Tuning a minibinder against a nuclear transport factor 2 family protein

Target, a nuclear transport factor 2 family protein from Streptomycetaceae: MPTEEHMRAAMQKYLDALNALDVVGALALFGQGSTVEDPVGSGVAPAIERLPEMFGQIPDGATFVLDTPIRTSHGNAAAMAFTTRVILDGEPIEVRAVDVMEFDDEGWITHMNAYTGPSDVIRGR

Starting binder, 78 residues: SEMTREELVEEVRRKLEEFRRYYEEIKNENYNIARLIRQAIGYLEEILEEIETNPGVDLEPLIRIFERIVELFEVIRS

The two are predicted to dock like this:
Amino acid sequence: MPTEEHMRAAMQKYLDALNALDVVGALALFGQGSTVEDPVGSGVAPAIERLPEMFGQIPDGATFVLDTPIRTSHGNAAAMAFTTRVILDGEPIEVRAVDVMEFDDEGWITHMNAYTGPSDVIRGR
Amino acid sequence: SEMTREELVEEVRRKLEEFRRYYEEIKNENYNIARLIRQAIGYLEEILEEIETNPGVDLEPLIRIFERIVELFEVIRS
Repeated sequence: MPTEEHMRAAMQKYLDALNALDVVGALALFGQGSTVEDPVGSGVAPAIERLPEMFGQIPDGATFVLDTPIRTSHGNAAAMAFTTRVILDGEPIEVRAVDVMEFDDEGWITHMNAYTGPSDVIRGR
Repeated sequence: SEMTREELVEEVRRKLEEFRRYYEEIKNENYNIARLIRQAIGYLEEILEEIETNPGVDLEPLIRIFERIVELFEVIRS
């Protein structure tokens, strides 16, 4: 059973990988046969396929910043709320999301759900 | 998967040569794939360095990372 410390570190490493556009570093946190639904509602896909696709769509200069401290649980799951910031054609855009990771007993991520809806995209206020 | 230290080094070196050849084939054809392969090469080099400099290193996490990298390569080529 993973410790809270392990799960918190894994979530931080995933966030760091997003900021570095480091697909391999992100995949290194996921177990064999792991899955992602990002965003929830788009369908479940293998992490090995979905993460390279997602990371390839991140605009240059994007930043991913925690909104609150990473939350662990009484079980094999942890969550983080964060804001993505990009500037597109001079316009600031923010996208808010919550990622929830499930872990196996060895501490590898088995599934990630990303919660972000249409109202979580904020343009030029 | 259970591997000896020497087996892991041999497999990582073999894949590193394979990835370097593939990189040379595609580096001017697909920027995004080239970038992914270069990242993968970097991680394989780090695995070899870790094994060489840390005799007591736990191989299991390194094997798992190696397996993900090999899996990624197969997806890229498919």

The site centres on the target's stretch from Leu21 to Gln32, with Ile48 and Trp108 nearby. The binder's second helix lays Arg35, Leu36, Gln39 and Tyr43 along target residues 21 to 25, while its third helix covers Val24, Leu27, Ala28 and Ile48. All structures and outcomes here are computational predictions, judged at the interface; nothing has been measured.

Each candidate is built on the baseline, the best design so far, and compared with it. Changed residues always belong to the binder.

1. Per the model, L36V+Y43I+L72Y probably impairs recognition of the target severely. In the baseline, Leu36 rests on target Val23, Leu72 on Leu27, and Tyr43 hydrogen-bonds to Asp22. Isoleucine cannot make that bond, and tyrosine may crowd position 72, but the candidate has no reliable pose to check.

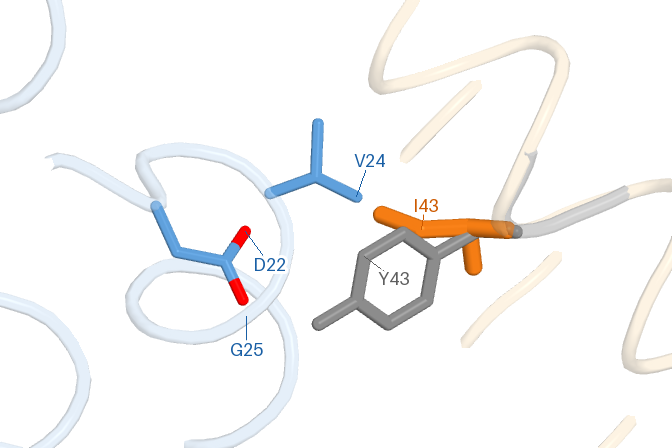
Y43I, overlaid on the earlier design's pose, by target Asp22, Val24 and Gly25, with the old side chain gray, the new one orange and target residues blue. The close-ups each come from a single predicted structure, whose polar contacts are dashed; the text follows the consensus of the predictions, so the two can differ.

2. If Y43K+R68A is tested, it should come out far behind the baseline. It removes both the ring lying over target Val24 and Gly25 and the arginine that reaches Gly31 and Gln32. The model cannot place this binder with confidence, and either loss could be responsible.

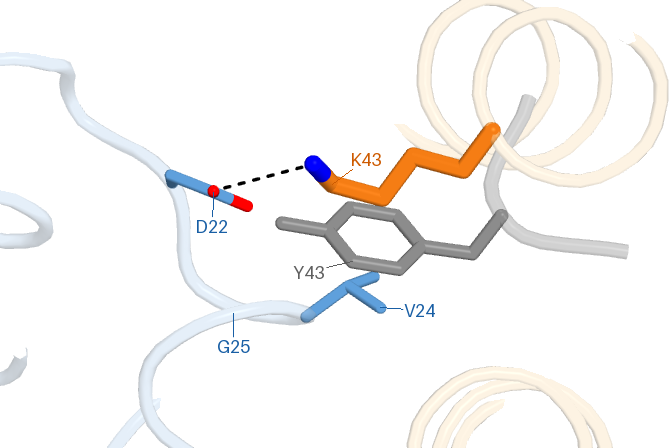
Y43K near target Asp22, Val24 and Gly25.

3. Once L36D+Q39E is introduced, the predicted interaction persists about unaltered. Asp36 still touches target Val23. Glu39 gives up glutamine's hydrogen bonds to the Leu21 and Val23 backbone and brings a negative charge close to Asp22. A new bond from binder Asn32 to the target's Gly56 backbone may compensate. The baseline stays.

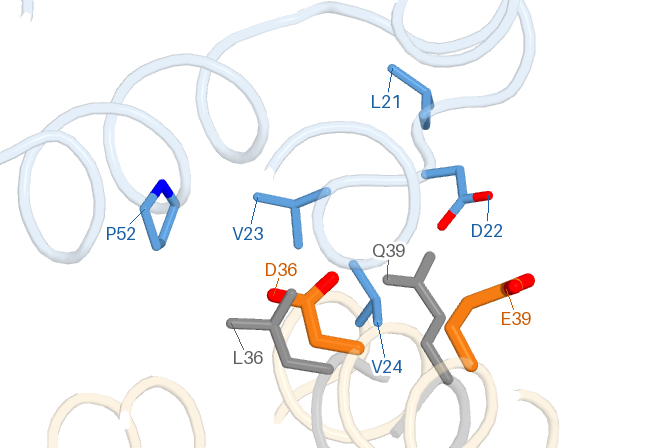
Q39E and L36D with target Leu21 to Val24 and Pro52.

4. The model suggests that R35E+I65L+L72M greatly impairs recognition. Arg35 had donated a hydrogen bond to the target's Leu21 backbone, which glutamate's side chain cannot do. The other changes reshape hydrophobic contacts with Ala28 and Leu27. With no dependable pose, the effects cannot be separated.

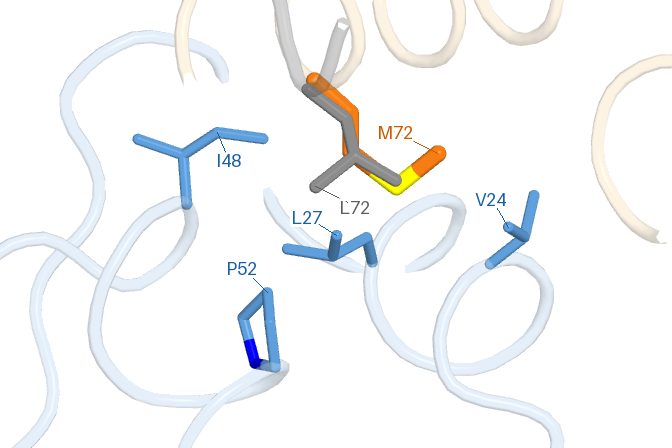
L72M among target Val24, Leu27, Ile48 and Pro52.

5. Put to the test, R35Y+A40M should fall far behind the baseline. Tyr35 only grazes target Leu21, where arginine made a hydrogen bond, and Met40 gains no more purchase on Val24 than alanine had. Binder Tyr43 also leaves Gly25, and Ile65 leaves Ala28. The new bulk seems to buy nothing.

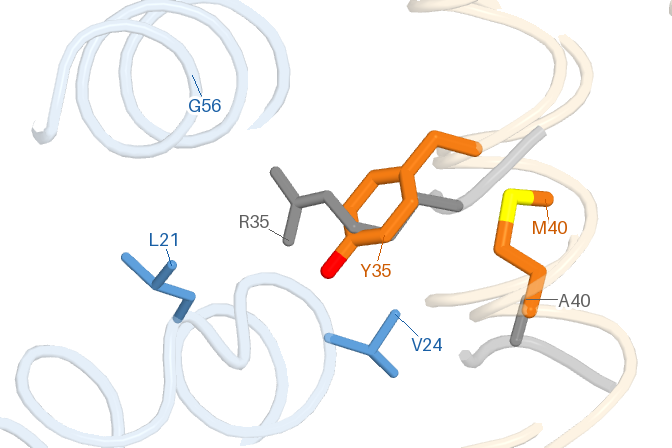
R35Y and A40M near target Leu21, Val24 and Gly56.

6. Once E17A+L36Q+Q39N is introduced, the predicted interaction strengthens. Gln36 keeps leucine's contact with target Val23 and adds Pro52, hydrogen-bonding to its backbone. The shorter Asn39 bonds to Asp22 and the backbone of Val23 and Val24. Position 17 makes no lasting target contact.

Elsewhere, binder Tyr31 and Asn32 gain bonds to target Asp60 and Gly56, although Arg64 loses a salt bridge to Glu106. The neutral amides plausibly suit this exposed backbone, but no change is tested alone. This candidate becomes the baseline.

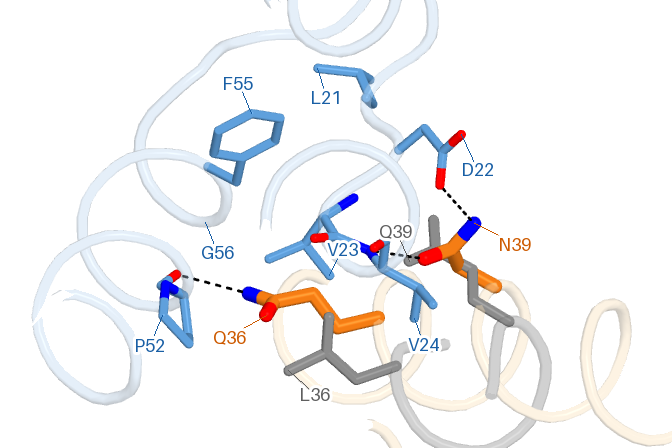
Q39N and L36Q with target Leu21 to Val24, Pro52, Phe55 and Gly56.

7. Per the model, R68A+S78A probably impairs recognition sharply. In the new baseline, Arg68 hydrogen-bonds to the backbone of target Phe30 and Gly31; alanine cannot, and only brushes Ile48. Binder Arg35 also loses its bond to Ile58. Since position 78 has no steady target contact, R68A is the likelier cause.

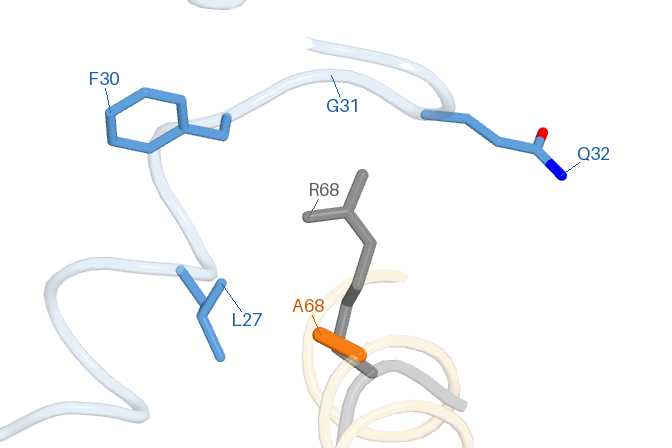
R68A beside target Leu27, Phe30, Gly31 and Gln32.

8. If R35N+I69L is tested, it should trail the baseline by a wide margin. Arg35 now lies against target Leu21, bonds to the Phe55 and Ile58 backbone, and forms a salt bridge with Asp60. Asparagine lacks both the reach and the charge. Leu69 also alters the contact with Val24, and no trustworthy pose emerges to distinguish the two.

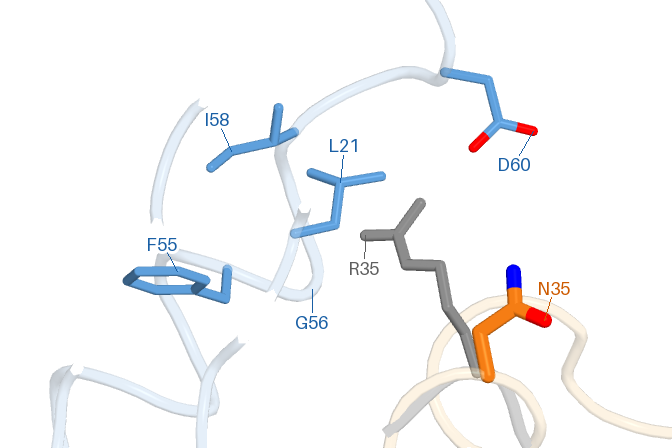
R35N, overlaid on the earlier design's pose, with target Leu21, Phe55, Gly56, Ile58 and Asp60.

9. With R35Y+N39Q, the modelled interaction weakens. Tyr35 keeps the contact with target Leu21 but none of arginine's polar interactions. Gln39 bonds to the Leu21 backbone in place of Asp22, Val23 and Val24, and binder Tyr31 lets go of Asp60. A new contact between binder Val75 and target Glu49 apparently cannot offset this.

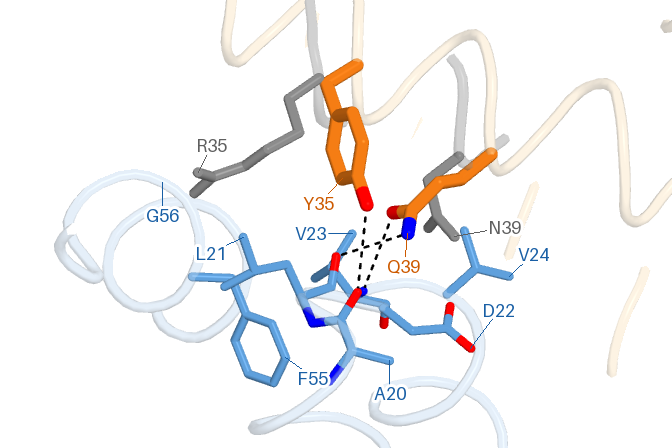
N39Q and R35Y with target Ala20 to Val24, Phe55 and Gly56.

10. According to the model, Y43K+V57A+R68A probably impairs recognition badly. Lys43 replaces tyrosine's hydrogen bond to target Asp22 with a salt bridge and still touches Val24, but loses the Gly25 bond. Position 57 lies off the interface. Ala68 again forfeits the Phe30 and Gly31 bonds, making it the common suspect with candidates 2 and 7.

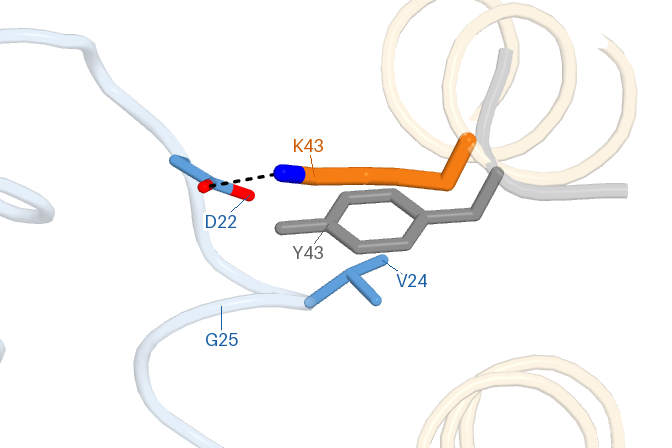
Y43K facing target Asp22, Val24 and Gly25.

11. If I69A+I76L is tested, it should come out ahead of the baseline. Ala69 still meets target Val24, while Leu76 makes glancing contact with Pro52. Binder Leu72 gains Val23, and Tyr43 loses its Gly25 bond. Trimming position 69 may let the third helix settle closer, though these small contact shifts do not establish why. Both changes carry forward into the new baseline.

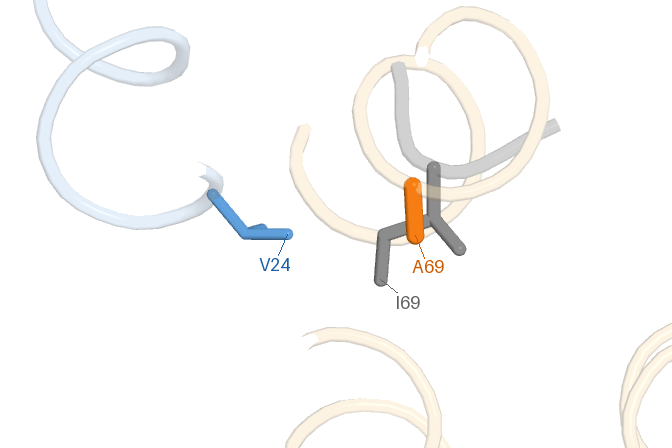
I69A against target Val24.

12. Once A40G+L72G+V75F is introduced, the predicted interaction weakens drastically, leaving no credible pose. Leu72 had filled the hydrophobic patch of target Val23, Leu27 and Pro52, which glycine would leave bare. Phenylalanine adds bulk where Val75 met Ile48, and the glycines may destabilize both binder helices.

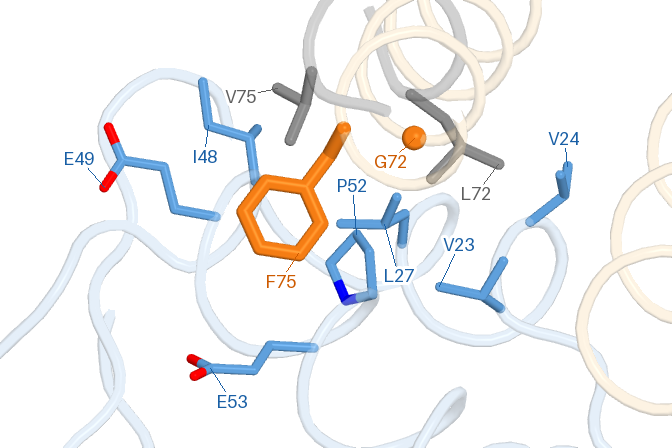
V75F and L72G near target Val23, Val24, Leu27, Ile48 and Pro52.

13. Per the model, R64K+V75P probably impairs recognition profoundly. Arg64 had lain against target Trp108, and Val75 against Ile48. Lysine keeps the charge but lacks arginine's flat end group, while proline tends to break a helix. Proline seems the greater risk, but the pose is too uncertain to tell.

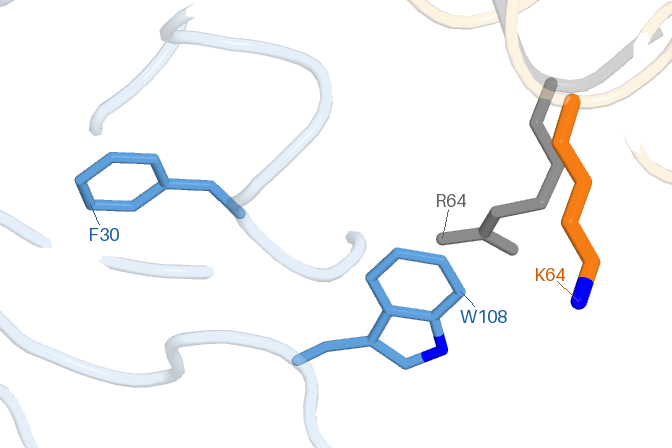
R64K, overlaid on the earlier design's pose, by target Phe30 and Trp108.

14. If Y43K+E71A is tested, it should finish roughly level with the baseline. Lys43 again pairs with target Asp22 and touches Val24, and Ala71 retains the Ile48 contact. Binder Arg64 and Arg68 both gain contact with Ala28. Lysine therefore looks tolerable at 43, which points further toward R68A in candidates 2 and 10. Neither change is kept.

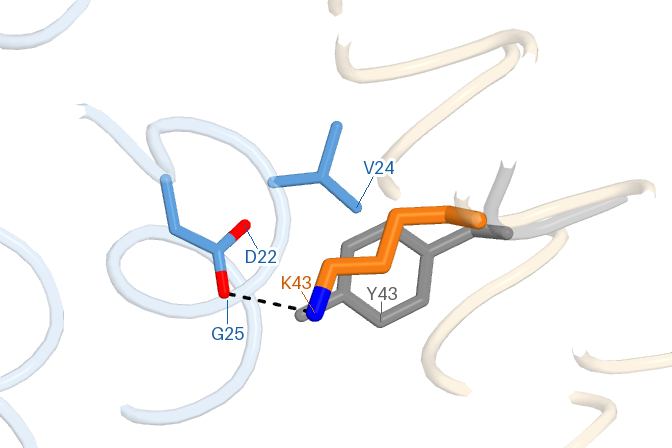
Y43K with target Asp22, Val24 and Gly25.

15. With R35K+A69G, the computed interaction weakens greatly and the pose becomes unreliable. Lysine is positive, but probably cannot bridge the target's Phe55, Ile58 and Asp60 as arginine's branched tip does. Gly69 also removes the methyl group touching Val24 and may loosen the helix, so either change could be at fault.

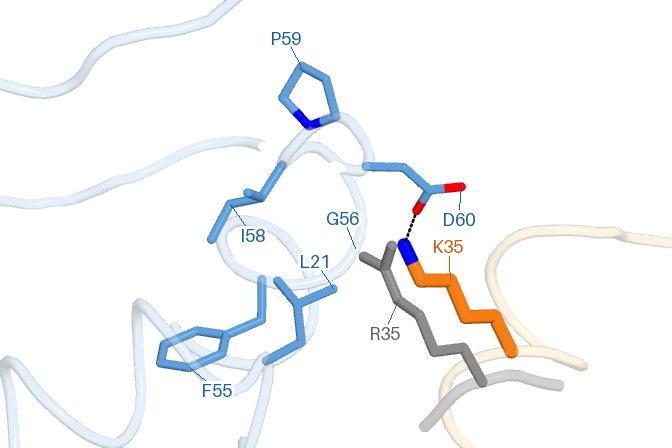
R35K with target Leu21, Phe55, Gly56 and Ile58 to Asp60.

16. The model indicates that N39Q+V75Y probably impairs recognition heavily. As in candidate 9, Gln39 trades asparagine's bonds for one to the target's Leu21 backbone, and binder Tyr31 loses Asp60. Arg35 also leaves Leu21, while Tyr75 shifts from Ile48 to Glu49 and Pro52. Both larger side chains may disturb a close fit.

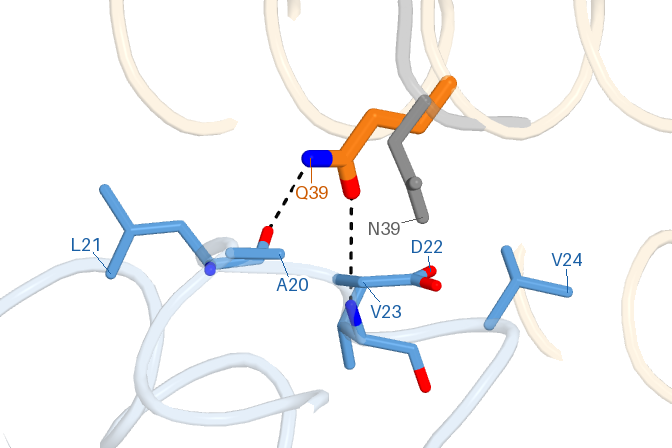
N39Q along target Ala20 to Val24.

The best design is candidate 11, which carries E17A+L36Q+Q39N+I69A+I76L. It has a confidently modelled interface and is predicted to be far better than the starting binder.

Final sequence: SEMTREELVEEVRRKLAEFRRYYEEIKNENYNIARQIRNAIGYLEEILEEIETNPGVDLEPLIRIFERAVELFEVLRS

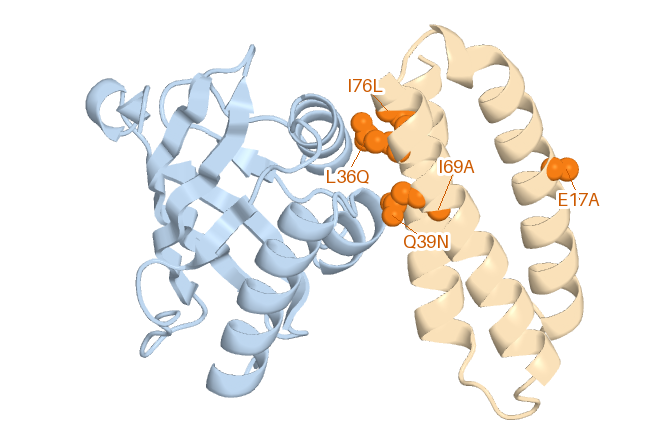
The whole final complex, with the target pale blue, the binder pale orange and side chains that differ from the start as orange spheres.

On the binder's second helix, the predictions favor hydrogen-bond donors facing the target's backbone and acidic side chains. Arg35 reaches target Phe55, Ile58 and Asp60, supported by binder Tyr31 and Asn32. Gln36 serves target Pro52, and the short Asn39 fits Asp22 to Val24. Position 43 accepts tyrosine or, apparently, lysine as a partner for Asp22.

On the third helix, they favor arginine at 68 for the backbone around target Phe30, with Arg64 against Trp108. The rest calls for modest hydrophobic side chains: Ala69 on target Val24, Leu72 on Val23, Leu27 and Pro52, and Val75 on Ile48.

They argue against replacing Arg35 or Arg68, lengthening Asn39, putting aromatic rings at 72 or 75, and introducing glycine or proline into these helices. Every candidate combines changes, so these preferences are inferences, best supported where the pattern repeats, as at positions 35 and 68.